Minibinder design against a bacterial acylphosphatase

The target is a bacterial acylphosphatase, a small enzyme that hydrolyzes acyl phosphates.

Target sequence: MNVDAFEVRVRGRVHGVCFRASTRRAAPELGLVGWVRDEADGSVAMHVHGPPGALEQFQAWTHRGPPGARVDTVEVASVAVESRLETFEVRR

The site is rich in arginine. It covers a loop (H15 to C18), the following helix (including R20, A21, R24 and R25), and nearby residues such as R13, G68, V90 and R92. The binder is a 91-residue helical minibinder.

Starting sequence: DEEKEIEKKFEEKIKELKKFLEENKDSPEYEELQLIIEDLELDFEDAVKNYRKNGVSLKEALKKAIEQYKKYAAPSPLTSYIFKVIERVVQ

All structures and binding effects here are computed, not measured. Mutations are always in the binder, and each trial modifies the reference, meaning the best design so far.

Trial 1. The variant with L to I at position 35, D to S at 39 and Y to D at 72 shows essentially unchanged predicted binding. On helix 2, I35 and S39 still touch target C18 but lose target A21, and S39 gives up a salt bridge to target R20. On helix 3, D72 replaces ring packing with a salt bridge to target R13, which may offset those losses. The starting design remains the reference.

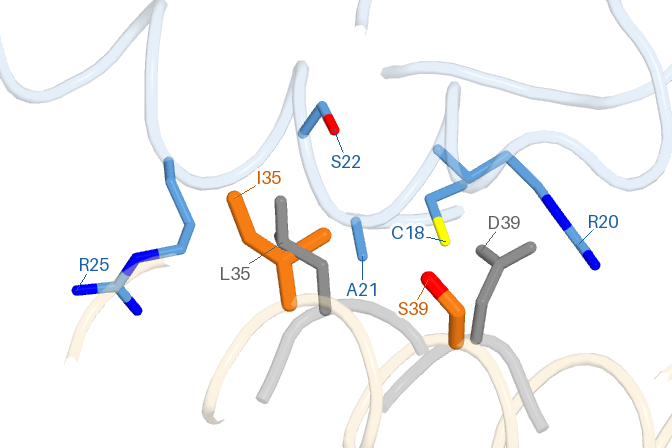
L to I at 35 and D to S at 39 near target C18, R20, A21 and R25, with old side chains gray, new ones orange and target residues blue. Each close-up shows one of several predicted models, with close polar atoms joined by dashes; the text follows the consensus of the predictions, so the two can differ.

Trial 2. With L to V at position 35 and L to A at 42, the modelled hold on the target is far looser. In the reference, L35 lies against target C18, A21 and R25, and L42 against target R20 and V90. The variant cannot be placed reliably, perhaps because the shorter side chains leave these surfaces uncovered.

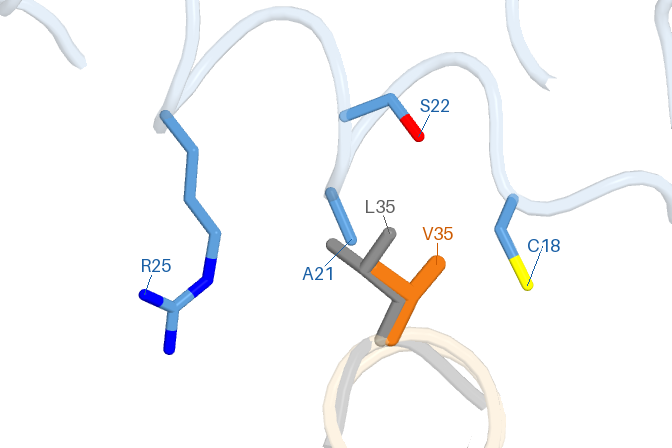
L to V at 35, overlaid on the reference pose, near target C18, A21 and R25.

Trial 3. E to V at position 38 yields a binder predicted to grip less firmly. E38 forms salt bridges with target R24 and R25, and the variant has no dependable binding mode. Valine removes the charge and, being beta-branched, sits poorly in a helix; either could contribute.

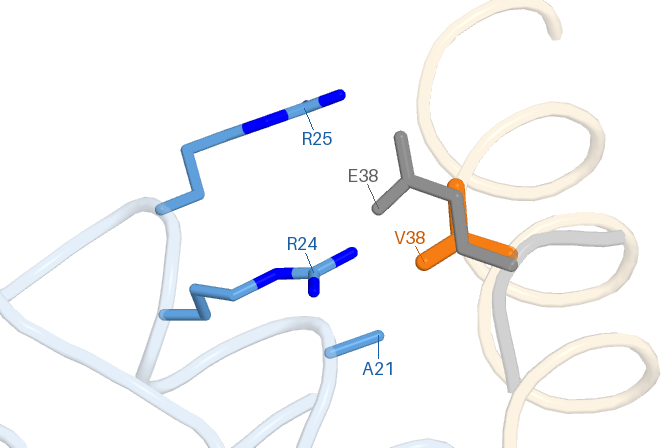
E to V at 38 beside target A21, R24 and R25.

Trial 4. With Q to H at position 34 and Y to F at 72, predicted affinity goes down. H34 keeps the hydrogen bond to target R25, F72 still rests on target R13 and V17, and binder E31 gains a salt bridge to R25. These contacts do not explain the drop.

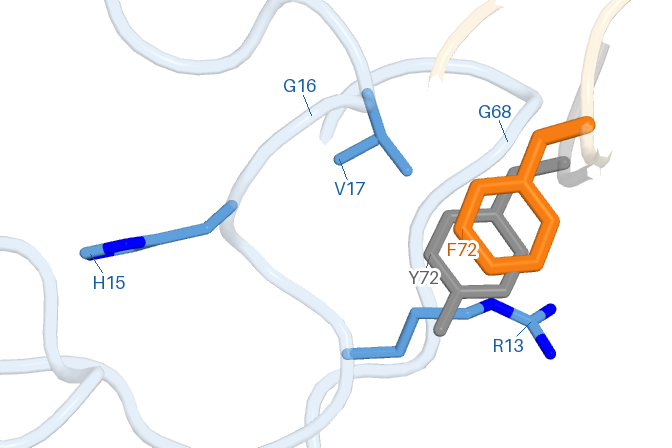
Y to F at 72 among target R13, G16 and V17.

Trial 5. D to A at position 46 with Y to E at 72 is computed to be strongly unfavorable for binding. The mutations remove the salt bridges from D46 to target R20 and R92, and the ring covering target R13 and V17. No reliable complex emerges. Since trial 1 tolerates an acid at 72, losing D46 is the likelier cause.

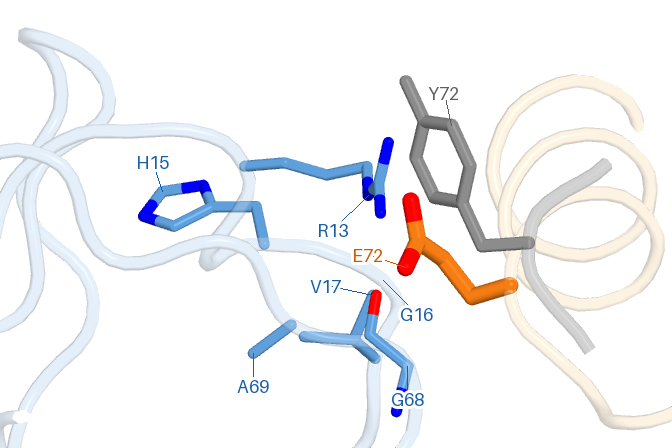
Y to E at 72, overlaid on the reference pose, near target R13 and V17.

Trial 6. Introducing E to A at position 38, K to R at 49 and Q to K at 68 leaves expected affinity roughly conserved. A38 loses the glutamate's salt bridges, though binder E31 picks up target R25. K68 settles against target H15 and G16, while K68 and R49 bring positive charge near target R20 and R92, respectively. In this combination the acid at 38 is dispensable, so charge loss may not fully explain trial 3. The reference is unchanged.

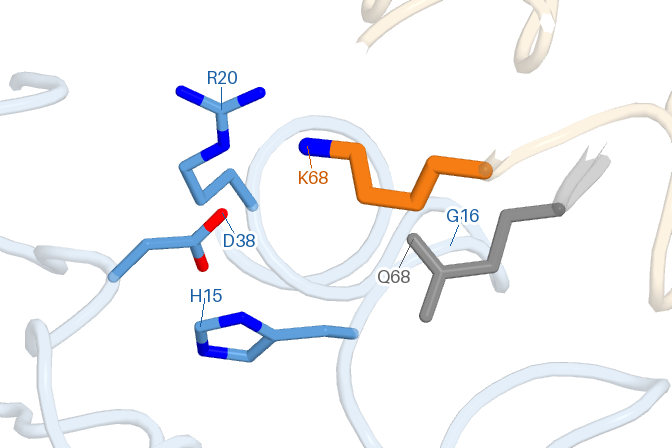
Q to K at 68 near target H15, G16 and R20.

Trial 7. The variant with N to D at position 50, Q to K at 68 and K to E at 84 shows greatly improved predicted binding. N50 has no stable partner, whereas D50 forms a salt bridge with target R92. K68 leans on target G16, which Q68 only grazes. Position 84, on helix 4, stays out of contact, but its charge reversal may suit the positive site. No mutation is isolated, so the credit is uncertain. This variant becomes the reference.

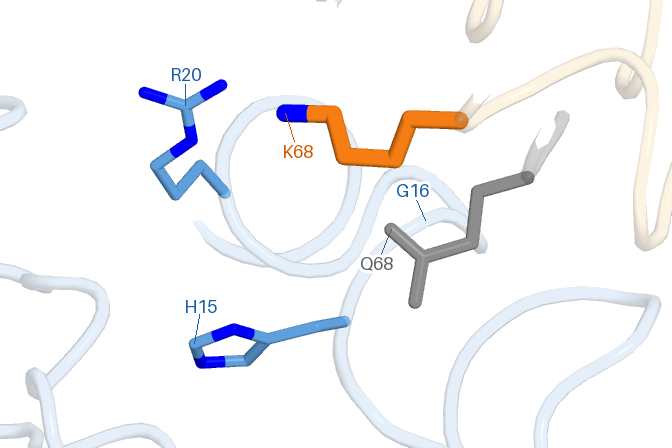
Q to K at 68 beside target H15, G16 and R20.

Trial 8. With D to Y at position 46, the predicted hold is far looser than the reference's. D46 pairs with target R20 and R92, and the tyrosine variant finds no settled position. A bulky neutral ring presumably cannot replace a compact carboxylate between arginines.

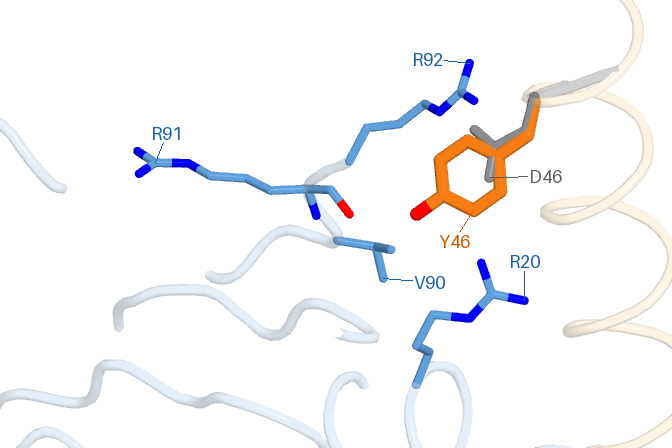
D to Y at 46, overlaid on the reference pose, near target R20, V90 and R92.

Trial 9. Combining E to D at position 38, D to Q at 39 and Y to R at 72 yields a binder expected to grip much less firmly. The original residues engage target R25, R20 and R13, respectively, and the variant's placement is uncertain. Removing an acid near R20 while adding a cation near R13 probably worsens the charge match.

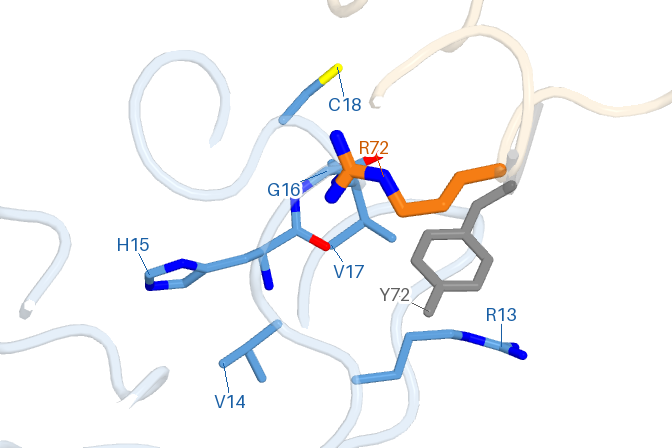
Y to R at 72, overlaid on the reference pose, near target R13, G16 and V17.

Trial 10. Predicted affinity goes up with Y to K at position 69. Y69 covers target G16 and C18, while the slimmer lysine keeps only C18. Binder K68 no longer sits near target R20, which may ease repulsion, but binder D39 loses its salt bridge to that arginine. The contacts give no clear reason for the gain. K69 is carried into the reference.

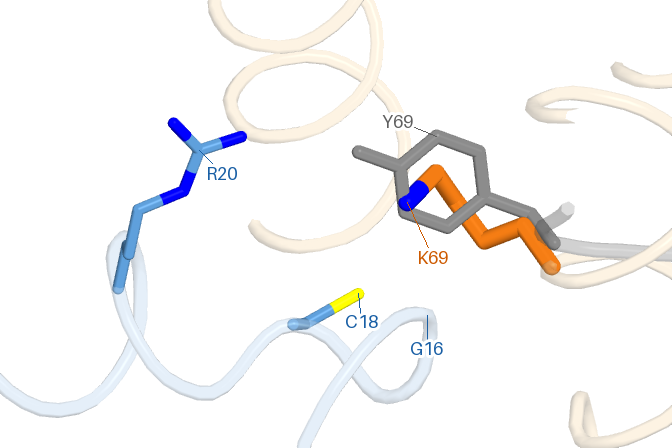
Y to K at 69 near target G16, C18 and R20.

Trial 11. L to D at position 35 with K to I at 68 is predicted to be favorable for binding. D35 keeps the leucine's contact with target A21 and S22 and adds a salt bridge to target R25. Binder E31 also engages R25, as binder Q34 and E38 release it. I68 touches target G16 without bringing a positive charge. Better charge matching plausibly explains the gain, and both mutations join the reference.

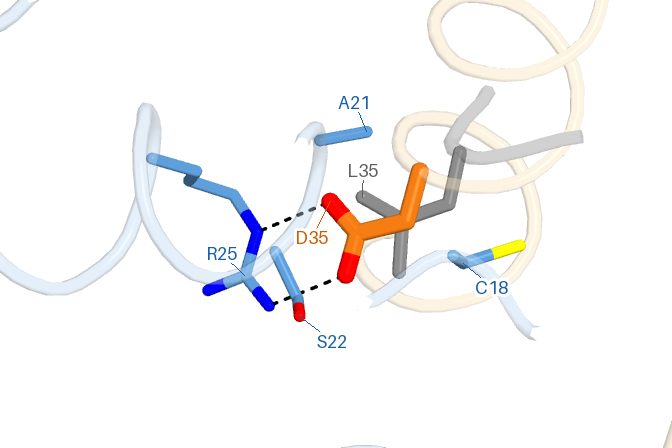
L to D at 35 beside target A21, S22 and R25.

Trial 12. With D to G at position 46, I to V at 68 and Y69's replacement changed again, K to F at 69, modelled affinity is severely compromised. Glycine cannot make D46's salt bridges, and phenylalanine cannot reproduce the hydrogen bond that a lysine amine can offer the backbone of target G16, a bond K69 now makes. The complex is poorly defined, as with the earlier replacements of D46.

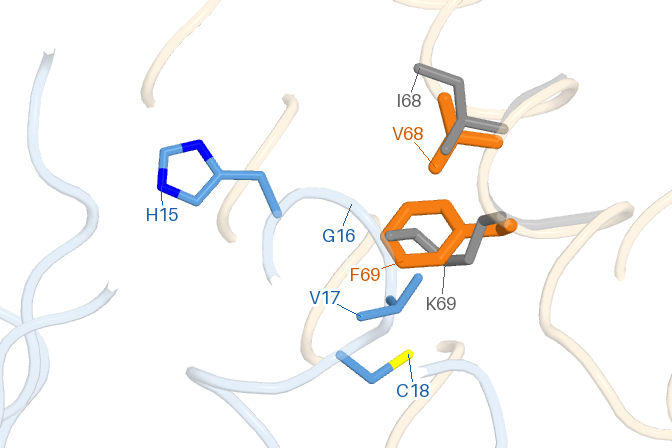
K to F at 69 and I to V at 68, overlaid on the reference pose, along target H15 to C18.

Trial 13. The variant with L to F at position 42, E to Y at 45 and D to W at 46 shows sharply reduced predicted binding. In the reference, L42 nestles against target R20, A21 and V90, and both acids pair with target R92. No convincing arrangement remains, probably because the rings add bulk while removing negative charge.

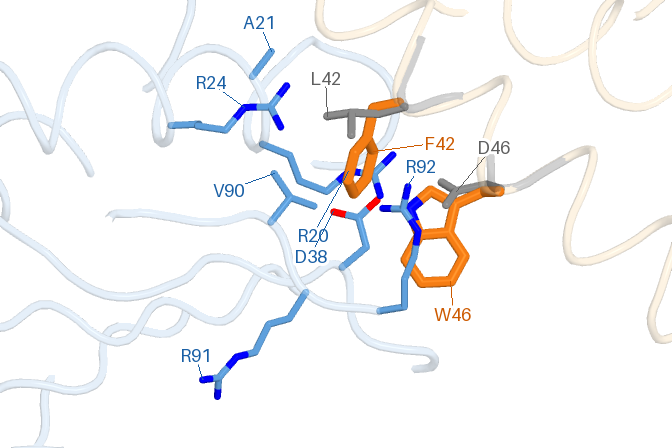
L to F at 42 and D to W at 46, overlaid on the reference pose, near target R20, V90 and R92.

Trial 14. With E to L at position 32, K to R at 49 and K to Q at 69, the computed hold is far looser. L32 drops a marginal contact with target P67, and R49 presses against the like-charged target R92. Q69 only brushes target G16 and C18, losing the backbone hydrogen bond. Since trial 6 tolerates R49, losing K69 may matter more.

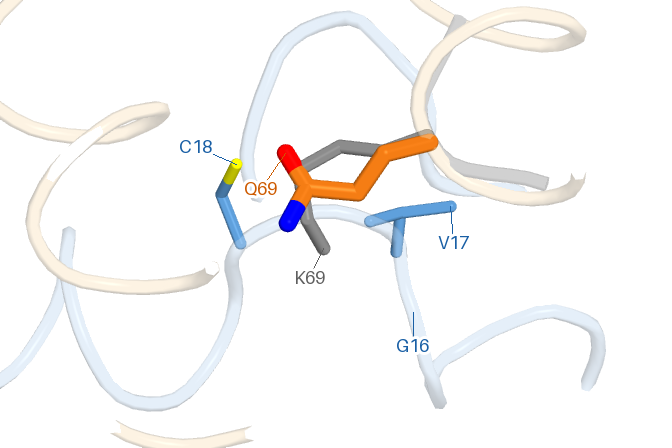
K to Q at 69 beside target G16, V17 and C18.

Trial 15. Combining E to Q at position 38, L to I at 42 and K to P at 69 yields a binder predicted to grip far less firmly. The mutations remove the acid facing target R24, reshape the side chain against target V90 and put proline into helix 3. Any of these could explain why the variant does not dock consistently.

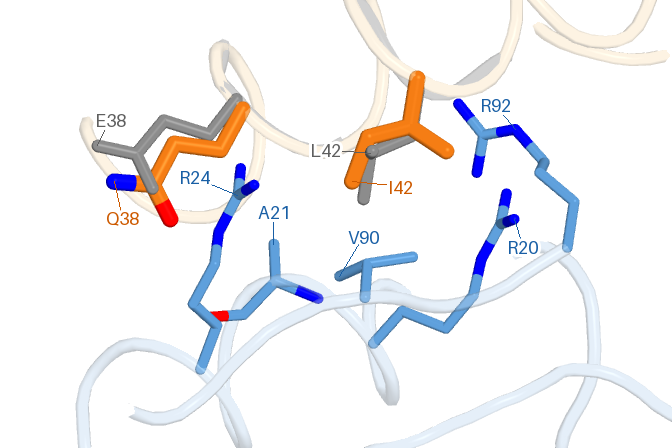
L to I at 42 and E to Q at 38, overlaid on the reference pose, near target R20, R24 and V90.

Trial 16. Predicted affinity falls steeply with E to Y at position 31, L to E at 42 and Y to E at 72. E31's salt bridge to target R25 is removed, and acids replace side chains covering target A21, V90 and V17. The binding mode is unresolved, suggesting that extra negative charge cannot substitute for nonpolar packing here.

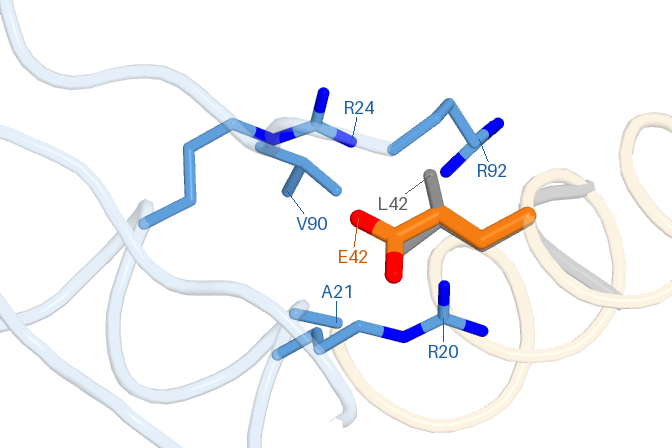
L to E at 42, overlaid on the reference pose, near target R20, A21 and V90.

The best design comes from trial 11 and is predicted to bind far better than the start, with a confidently modelled interface. It carries D35, D50, I68, K69 and E84.

Final sequence: DEEKEIEKKFEEKIKELKKFLEENKDSPEYEELQDIIEDLELDFEDAVKDYRKNGVSLKEALKKAIEIKKKYAAPSPLTSYIFEVIERVVQ

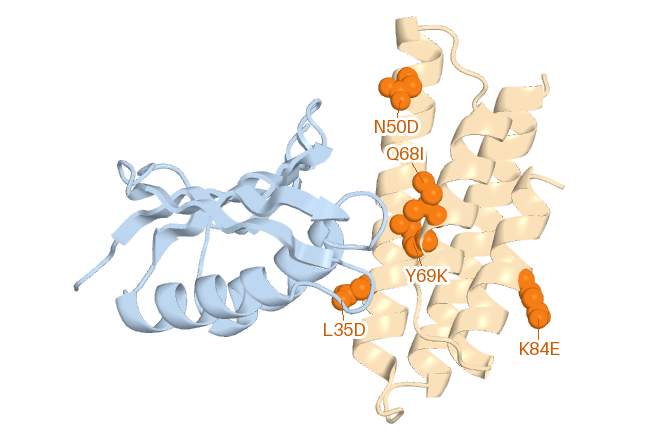
The final complex, with the target pale blue, the binder pale orange and side chains that differ from the start as orange spheres.

The predictions favor a helix 2 whose acids line up with the target's arginines: E31 and D35 with R25, E38 with R24, D43 and D46 with R20, and E45 and D46 with R92. D46 has the clearest support, since every variant replacing it fares far worse, including a single mutant. D50 and E84 arrive with the largest gain, though neither is among the final design's main contacts.

Among the acids, the predictions favor leucine at binder position 42, against target R20, A21 and V90, although it is never changed alone. On helix 3 they favor isoleucine at 68 over target G16, lysine at 69 reaching the G16 backbone and C18, and tyrosine at 72 across target R13 and V17, where aspartate is tolerated in one combination. They disfavor neutral or bulky residues at 46, valine at 38, and combinations that replace L42 or K69.